# Fitting a nanobody to a winged helix-turn-helix protein

A lone phenylalanine stood out at this binding site, the only aromatic residue in a patch rich in alanines, lysines and glutamates. It belonged to our target, a winged helix-turn-helix domain-containing protein from Prevotellaceae.

Here was the target's sequence: MTLEEKAGTLAGKVWEFLNAAGAANEKEIMKGIKVRRSTEFYLAIGWLLREGKLNIAGKDDNLTFSLK

And here was the starting binder, a nanobody of 125 residues: EVQLVESGGGLVQAGGSLRLFCAASGFTFSDALMAWLRQAPGKRREWVAYIMDDGYTKYADSVRDRFTISRDNAKNTVSLQMNSLKPEDTAIYFCAALTLTPGSGPDDYYAKVHWGQGTQVTVSS

Predicted structure:
């Protein structure tokens, strides 16, 4: 699996989580989709941001993510 | 085949209580995140609450302190206790499940949300 394919798959998981769970922080999302590494989480976030699919609220290390 | 069947909806006066149930089958219930969402006439579907496989819960601000989500892994059910109901709580309430299934590679999980048909809750003034 290429890195691009992995990033897209991870983005799909984050999207599905937020579709069911509304708004959540990094820890909650990673727990819900069973991703261990924050680097993988942020690959997915970058993908979704590029697609214009996220609202992000909060400050610094207290970010809350939701779907537009 | 995944199935989610909601029950417990009905008519209730403002200030009253209802308890919704969702019976689940066709997936490993104990591993799934379970959620309740609702859709009022003419509005977008909104998230109400979720409960993770380990029991962690979170609520929308509009229902916090009035609603309680719980799960019974032995019976494959999730429930929503709704207290102090208001007319603005009137909606079709949907049960949802976020399932993760292993794929073919390392770190490879397949995520999907499954939906019930919904149960009507009507709160009269």
């Amino acid at each position: 699996m290429t890195l691009e394919e992995k990033a897209g798959t991870l983005a799909g998981k984050v999207w599905e989580f937020l579709n069911a769970a509304g708004a959540a922080n990094e820890k909650e999302i990673m727990k819900g989709i069973k991703v261990r590494r924050s680097t993988e989480f942020y690959l997915a976030i970058g993908w979704l941001l590029r697609e214009g699919k996220l609202n992000i609220a909060g400050k610094d290390d207290n970010l809350t993510f939701s779907l537009k | 085949e995944v199935q989610l069947v909601e029950s417990g909806g009905g008519l209730v006066q403002a200030g009253g209580s209802l308890r919704l149930f969702c019976a689940a089958s066709g997936f490993t219930f104990s591993d799934a995140l379970m959620a309740w969402l609702r859709q009022a006439p003419g509005k977008r579907r909104e998230w109400v609450a979720y409960i993770m496989d380990d029991g962690y819960t979170k609520y929308a601000d509009s229902v916090r302190d009035r609603f309680t989500i719980s799960r019974d892994n032995a019976k494959n059910t999730v429930s929503l206790q709704m207290n102090s109901l208001k007319p603005e709580d009137t909606a079709i309430y949907f049960c949802a499940a976020l399932t993760l299934t292993p794929g073919s590679g390392p770190d490879d999980y397949y995520a999907k949300v499954h939906w019930g048909q919904g149960t009507q809750v009507t709160v009269s003034s």

Every structure and every verdict on binding came from computation, not experiment. Residues were numbered sequentially along each chain, without an antibody scheme, and all changes were made to the binder.

At the start, that phenylalanine, target Phe17, lay against binder Leu33 in CDR1, Met52 in CDR2 and Leu98 in CDR3. CDR2 also formed salt bridges with target Glu28, Lys31 and Lys34, while CDR3 ran along the target helix bearing Lys13, Glu16 and Ala20.

## 1. p.Tyr109His and p.Ala111Tyr

The first mutant tried p.Tyr109His and p.Ala111Tyr in CDR3, and binding dropped, per the model. The backbone of Tyr109 had hydrogen-bonded to target Lys13, and Ala111 had rested against target Lys13 and Glu16. The mutant could not be placed reliably, so crowding by a ring at 111 was only a guess. The starting design stayed.

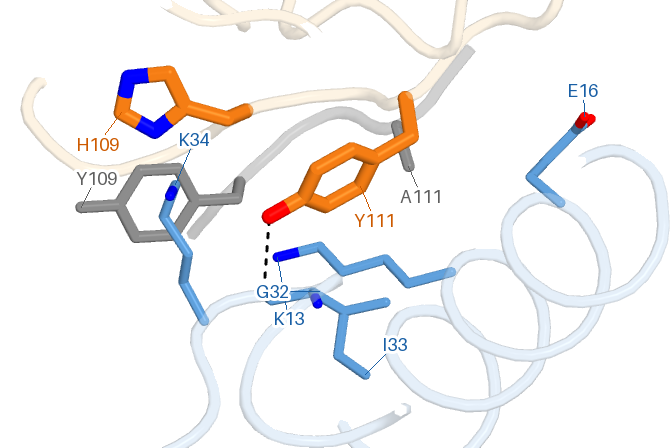
Binder changes p.Ala111Tyr and p.Tyr109His, with old side chains gray, new ones orange, and target Lys13, Glu16, Gly32, Ile33 and Lys34 blue. Each close-up shows one of several predicted models, with close polar atoms joined by dashes; the discussion ignores those that don't recur across predictions.

## 2. p.Leu33Trp and p.Val113Lys

There was reason to expect that p.Leu33Trp in CDR1, with p.Val113Lys in CDR3, made binding weaker. Binder Leu33 had touched target Phe17, and Val113 had touched target Glu16 and Ala20. The larger replacements may not have fitted, but no trustworthy structure emerged to show it. Neither was kept.

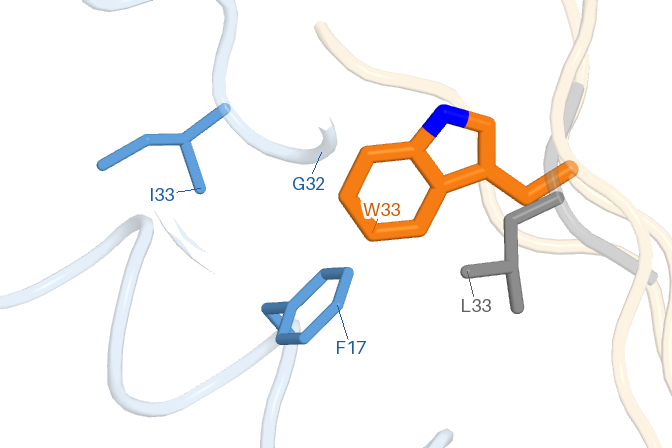
Binder change p.Leu33Trp with target Phe17, Gly32 and Ile33.

## 3. p.Ala111Met and p.Val113Thr

The CDR3 mutant with p.Ala111Met and p.Val113Thr was predicted to be a better binder than the starting design. Where alanine had met target Lys13 and Glu16, the long, flexible methionine spanned target Lys13 and Ile33. Threonine, shaped like valine but bearing a hydroxyl, kept target Ala20, reached Asn19 and hydrogen-bonded to both the side chain and backbone of Glu16.

Nearby, binder Tyr109 gained packing on target Lys13 and a hydrogen bond to the backbone of target Ile33, which binder Leu100 stopped touching. Either change could have supplied the gain, and both went forward.

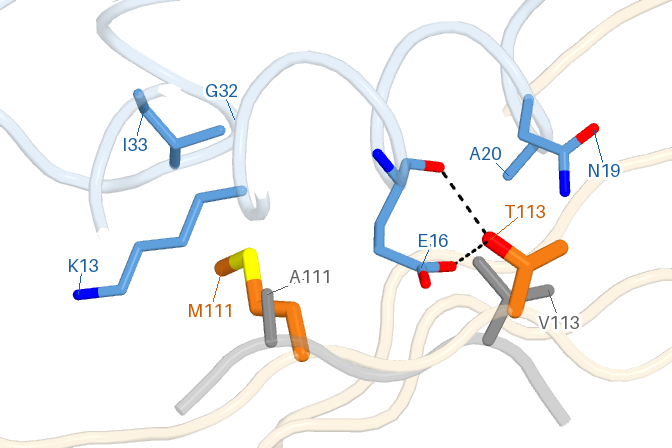
Binder changes p.Val113Thr and p.Ala111Met with target Lys13, Glu16, Ala20 and Ile33.

## 4. p.Leu100Tyr

With p.Leu100Tyr in CDR3, the modelled complex was likely tighter than with the best design so far. Leucine had leaned only on target Lys34. Tyrosine kept that contact, lay against target Gly32 and hydrogen-bonded to its backbone. Glycine leaves the main chain exposed, which plausibly suited a flat ring with a polar tip.

Binder Leu98, Tyr109 and Met111 gained contact with target Ala20, Lys34 and Phe17, respectively, while binder Met52 left target Gly32 and binder Thr113 left target Asn19. This change came alone, so it earned the credit, and it was kept.

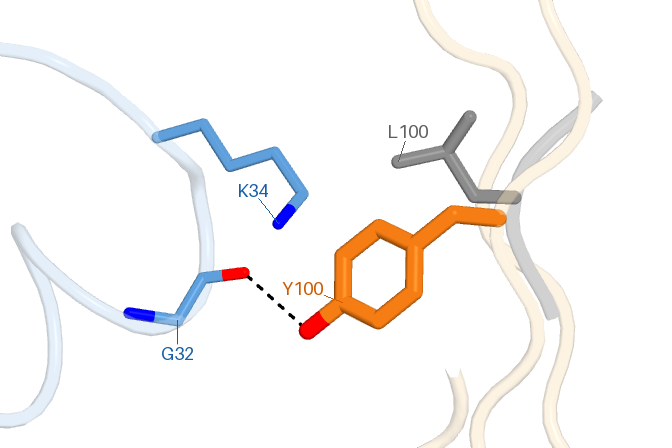
Binder change p.Leu100Tyr with target Gly32 and Lys34.

## 5. p.Tyr109Glu and p.Thr113Asn

The predicted outcome of p.Tyr109Glu with p.Thr113Asn was a large loss of binding. Position 109 traded packing on target Lys34 for a salt bridge. Asn113 still reached target Ala20 and the backbone of Glu16, but lost threonine's other hydrogen bonds to that glutamate. The new charge pair apparently could not repay those losses, and both changes were dropped.

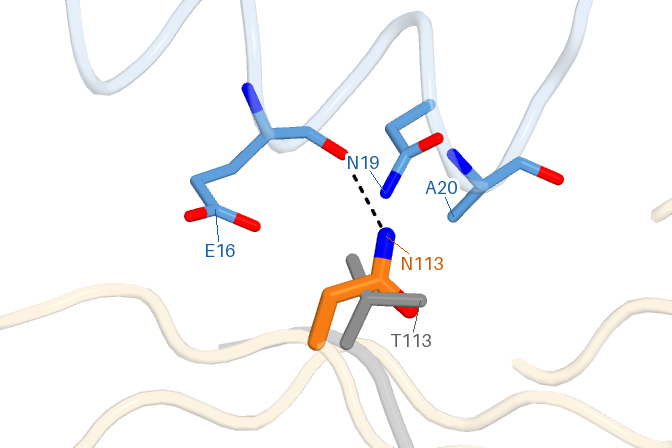
Binder change p.Thr113Asn with target Glu16, Asn19 and Ala20.

## 6. p.Ala35Tyr

Next came p.Ala35Tyr in CDR1, and modelled binding fell. Alanine had only grazed target Ala20, and tyrosine pressed against it. But binder Thr113 lost its backbone-mediated hydrogen bonds with target Glu16, and binder Tyr109 came off target Lys34. Filling that gap seemed to dislodge CDR3, so alanine stayed.

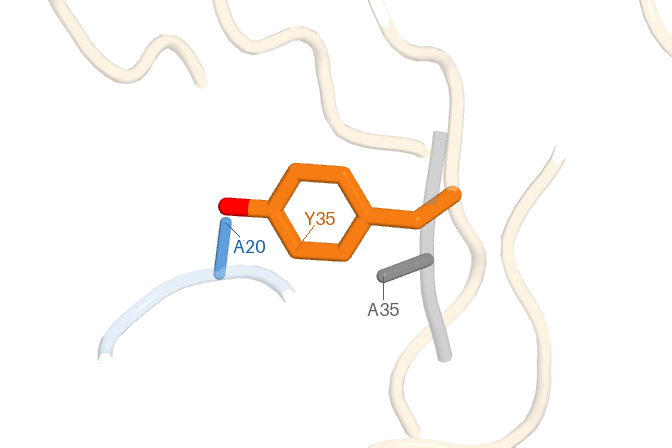
Binder change p.Ala35Tyr with target Ala20.

## 7. p.Met52Gln and p.Leu98Asn

Together, p.Met52Gln in CDR2 and p.Leu98Asn in CDR3 were expected to weaken binding. Gln52 kept target Lys31 but lost Phe17. Leu98 had covered target Glu16, Phe17 and Ala20, whereas asparagine only hydrogen-bonded to the Glu16 backbone. Binder Thr113 also left target Ala20. Neutral amides probably offered too little in return for uncovering the hydrophobic patch, and neither was retained.

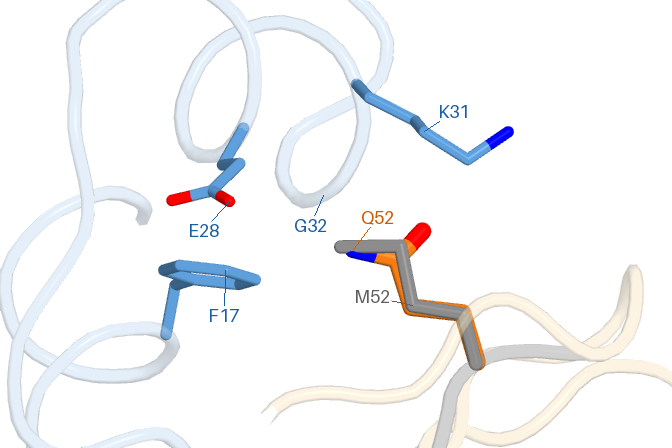
Binder change p.Met52Gln with target Phe17, Glu28, Lys31 and Gly32.

## 8. p.Asp54Phe and p.Met111Leu

The mutant with p.Asp54Phe and p.Met111Leu was computed to be a far worse binder than the best design so far. In CDR2, Phe54 replaced a salt bridge to target Lys31 with packing alone. In CDR3, the shorter Leu111 kept target Lys13, Glu16 and Ile33 but missed Phe17. Either loss could have mattered, and the pair was discarded.

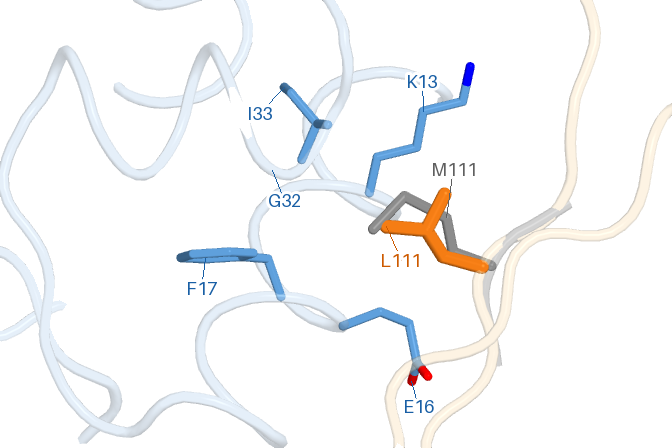
Binder change p.Met111Leu with target Lys13, Glu16, Phe17 and Ile33.

## 9. p.Pro102Gly and p.Met111Tyr

The complex bearing p.Pro102Gly and p.Met111Tyr was predicted to be far looser. Pro102 had made no lasting target contact, while Met111 had nestled among target Lys13, Glu16, Phe17 and Ile33. Glycine may have slackened CDR3, or tyrosine may have been too bulky, but there was no dependable structure to consult. Both were set aside.

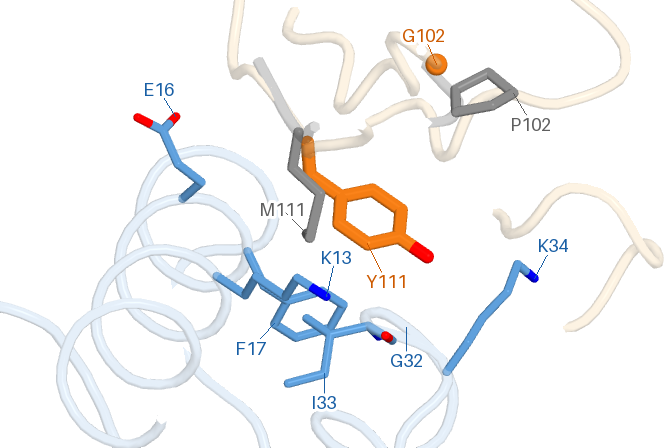
Binder changes p.Met111Tyr and p.Pro102Gly with target Lys13, Glu16, Phe17 and Ile33.

## 10. p.Tyr50Asp and p.Tyr109Phe

The computed result of p.Tyr50Asp in CDR2 with p.Tyr109Phe in CDR3 was a steep loss of binding. Tyr50 had covered target Ala21, and Tyr109 had rested on target Lys34. The mutant's position was too uncertain to assign contacts, though a carboxylate would plausibly be a poor partner for alanine's methyl group. Both tyrosines stayed.

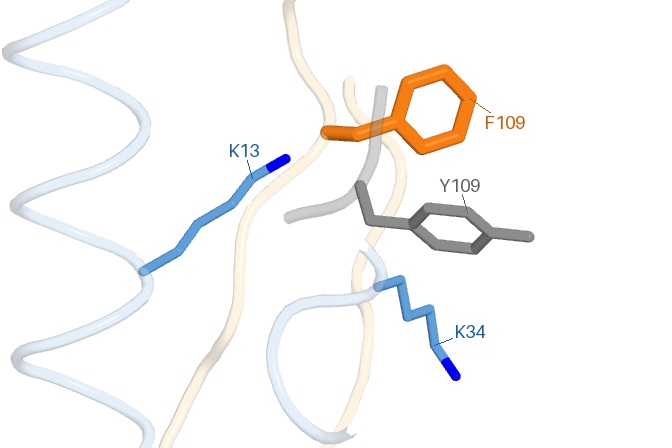
Binder change p.Tyr109Phe, overlaid on the earlier design's pose, with target Lys13 and Lys34.

## 11. p.Met111Val and p.Thr113Asn

This mutant tried p.Met111Val and p.Thr113Asn, and binding dropped sharply, per the model. Of methionine's target partners, valine kept only Lys13. Asn113 held the backbone-mediated bonds this time, but again missed the side chain of target Glu16. Binder Leu98 and Tyr109 also lost target Ala20 and Lys34, respectively. Valine looked too short and asparagine an imperfect stand-in for threonine, and neither went forward.

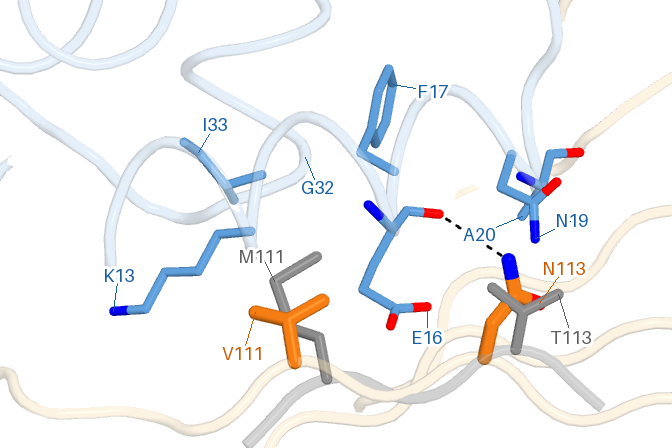
Binder changes p.Thr113Asn and p.Met111Val with target Lys13, Glu16, Phe17, Ala20 and Ile33.

## 12. p.Met52Asp and p.Tyr110Asn

There was reason to expect that p.Met52Asp with p.Tyr110Asn made binding stronger. In CDR2, methionine had lain against target Phe17 and Lys31. Aspartate gave up that packing for a salt bridge to the lysine, perhaps affordably because other binder residues still covered the ring. Position 110 in CDR3 had no persistent target contact before or after. The salt bridge was the visible explanation, though an indirect effect of Asn110 remained possible. Both were kept.

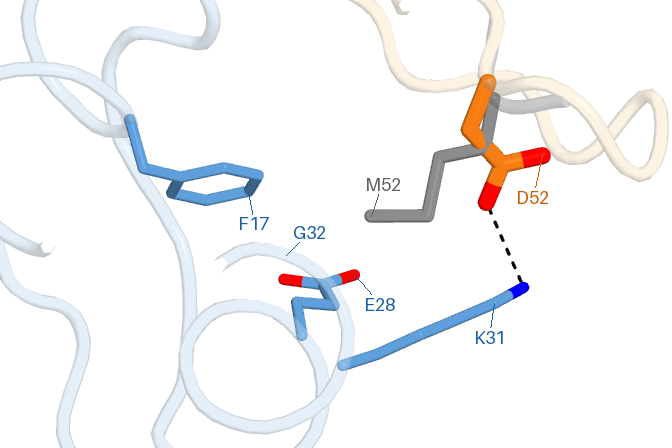
Binder change p.Met52Asp with target Phe17, Glu28, Lys31 and Gly32.

## 13. p.Pro106Thr and p.Tyr109His

The CDR3 mutant with p.Pro106Thr and p.Tyr109His was predicted to bind better than the best design so far. Thr106 reached target Met1, where proline had lacked a regular partner. His109 preserved tyrosine's packing on target Lys13 and Lys34 and its hydrogen bonds with target Lys13 and Ile33.

Binder Asp107 also gained a salt bridge to target Lys13, perhaps because removing proline let the loop shift. Both changes went forward. Histidine's acceptability here pointed to Tyr111 as the likelier trouble in the first mutant.

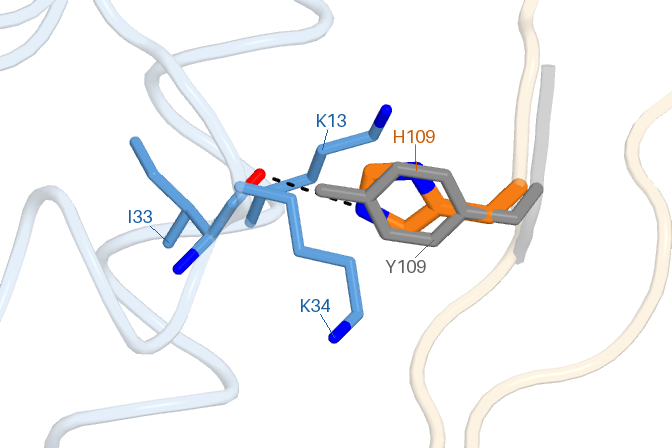
Binder change p.Tyr109His with target Lys13, Ile33 and Lys34.

## 14. p.Thr106Ile and p.Met111Trp

With p.Thr106Ile and p.Met111Trp, the modelled complex was likely much looser. Thr106 had touched target Met1 and Met111 had lain against target Phe17 and its neighbours, but the mutant settled into no convincing arrangement. As with tyrosine, a ring at 111 seemed too large, although it was never tested alone. Neither change survived.

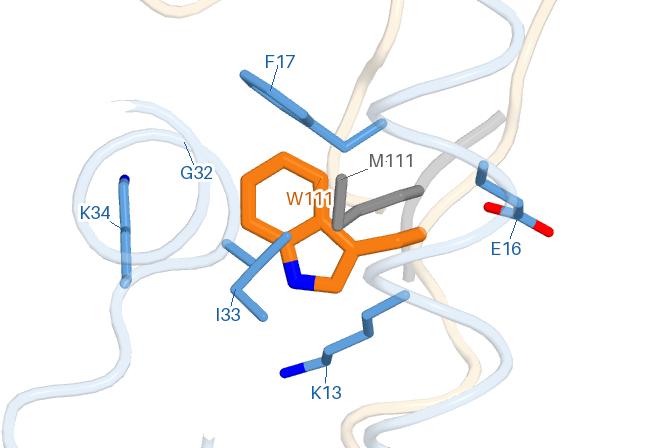
Binder change p.Met111Trp with target Lys13, Glu16, Phe17 and Ile33.

## 15. p.Tyr56Phe and p.Thr113Phe

The predicted outcome of p.Tyr56Phe in CDR2 with p.Thr113Phe in CDR3 was a heavy loss of binding. Phe56 lost both hydrogen bonding and packing with target Glu28 and merely brushed Lys31. Phe113 lay on target Asn19 and Ala20, but bonded to Glu16 only through its own backbone. In the binder's framework, Trp47 shifted its hydrogen bond from the backbone of target Ala21 to that of Ala20. Each change removed a hydroxyl facing a glutamate, so either could have been costly. Both were rejected.

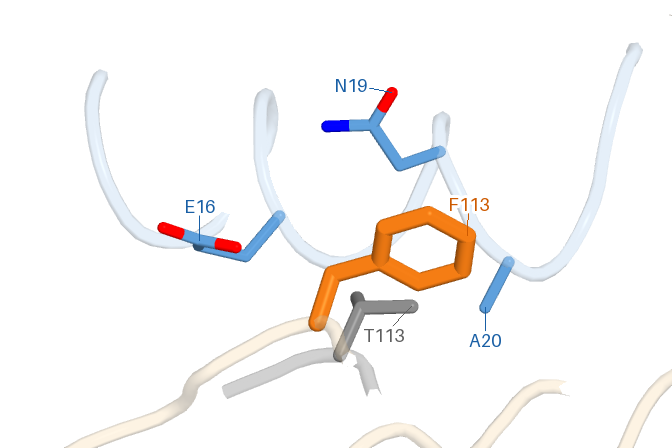
Binder change p.Thr113Phe with target Glu16, Asn19 and Ala20.

## 16. p.Tyr100Gln and p.Thr106Trp

Then came p.Tyr100Gln and p.Thr106Trp in CDR3, and computed binding fell steeply. Gln100 kept target Lys34 but let go of Gly32. Trp106 spread beyond target Met1 to Lys6 and Thr9, and binder Asp53 gained a salt bridge to target Lys34. However, binder Asp108 lost its bridge to target Lys13, and binder Met111 left target Glu16 and Phe17. Gains at the rim apparently could not offset losses at the centre, and the pair was dropped.

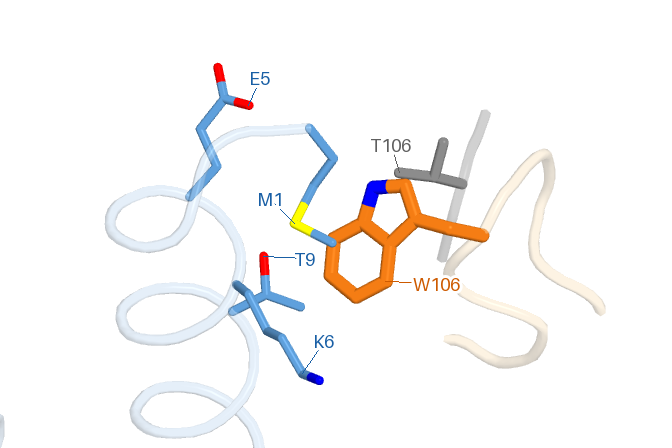
Binder change p.Thr106Trp with target Met1, Glu5, Lys6 and Thr9.

## 17. p.Asp107Ala and p.Thr113Val

Combining p.Asp107Ala and p.Thr113Val in CDR3 was expected to make binding weaker. Ala107 lost the salt bridge to target Lys13 and only skimmed Met1. Val113 touched target Glu16 without hydrogen bonding and left Ala20. Packing shifted elsewhere too: binder Leu37 and Trp115 reached target Ala20, and binder Tyr50 replaced Leu33 against target Phe17. The lost polar contacts probably outweighed these additions, and neither change was kept.

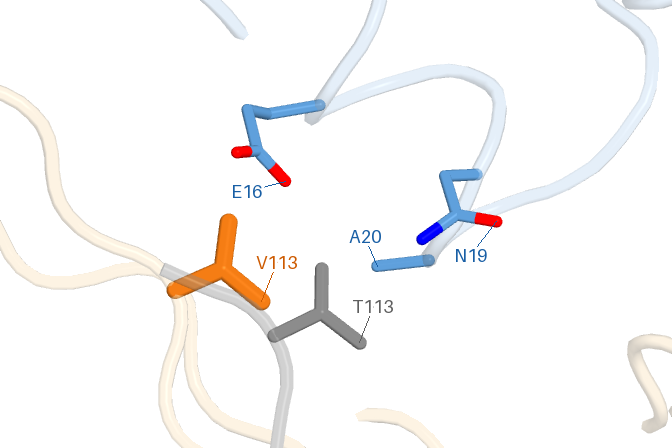
Binder change p.Thr113Val with target Glu16, Asn19 and Ala20.

## 18. p.Asp52Met and p.Thr113Val

The mutant with p.Asp52Met and p.Thr113Val, both returns to starting residues, was predicted to bind worse than the best design so far. Met52 regained packing on target Phe17 and Lys31 at the price of the salt bridge. Val113 kept target Ala20 but lost the hydrogen bonds to Glu16. Binder Asp54 and Met111 also lost packing on target Lys31 and Glu16, respectively. This supported Asp52 and Thr113 as a pair, without separating them, and both stayed.

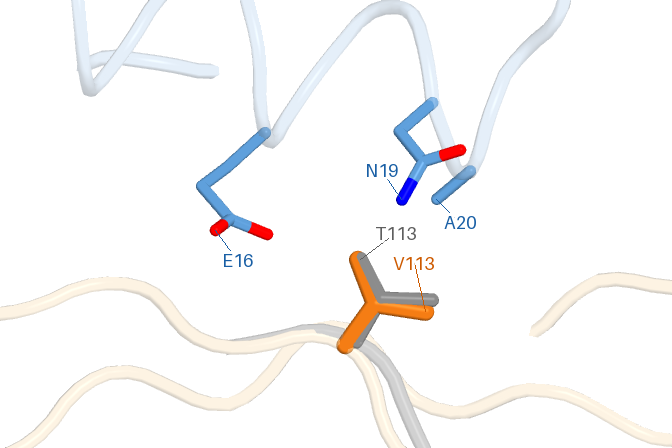
Binder change p.Thr113Val with target Glu16, Asn19 and Ala20.

## What this target wanted

The best design overall was mutant 13, predicted to bind far better than the start. It carried p.Met52Asp, p.Leu100Tyr, p.Pro106Thr, p.Tyr109His, p.Tyr110Asn, p.Ala111Met and p.Val113Thr, and its interface was modelled with confidence.

Here was its sequence: EVQLVESGGGLVQAGGSLRLFCAASGFTFSDALMAWLRQAPGKRREWVAYIDDDGYTKYADSVRDRFTISRDNAKNTVSLQMNSLKPEDTAIYFCAALTYTPGSGTDDHNMKTHWGQGTQVTVSS

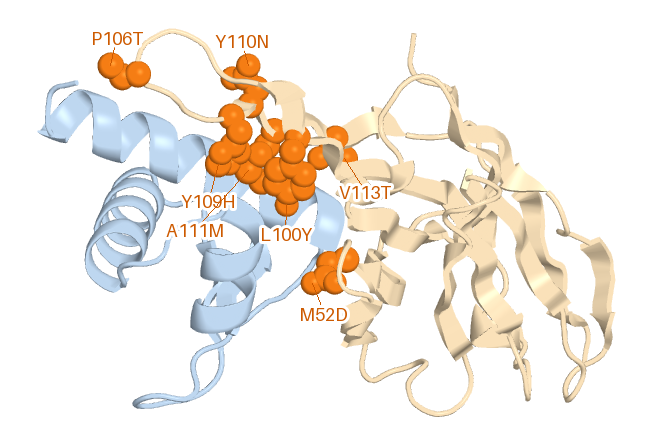
The whole final complex, with the target pale blue, the binder pale orange and side chains that differ from the start as orange spheres.

At the centre, the predictions favored aliphatic side chains around target Phe17: leucines at binder positions 33 and 98, and a flexible methionine at 111. Beside them, they favored a small hydroxyl-bearing residue at 113 for target Glu16, a polar ring at 109 against target Lys13 and Lys34, and tyrosine at 100 over target Gly32, the only gain traced to a single change.

Around that centre, they favored complementary charge and hydrogen bonding. Binder Asp52 and Asp54 faced target Lys31, binder Asp107 and Asp108 faced target Lys13, and binder Tyr56 and Lys58 held target Glu28. Binder Trp47 and Tyr50 covered target Ala21, and a modest threonine at 106 met target Met1.

The predictions argued against a bulky ring at binder position 35 and, on the less certain evidence of paired changes, against rings or shorter branched chains at 111, replacing Thr113, enlarging Thr106, or removing the aspartates that faced lysines. An added contact was no promise of better predicted binding when it came at the expense of the CDR3 hold on target Glu16 and Phe17.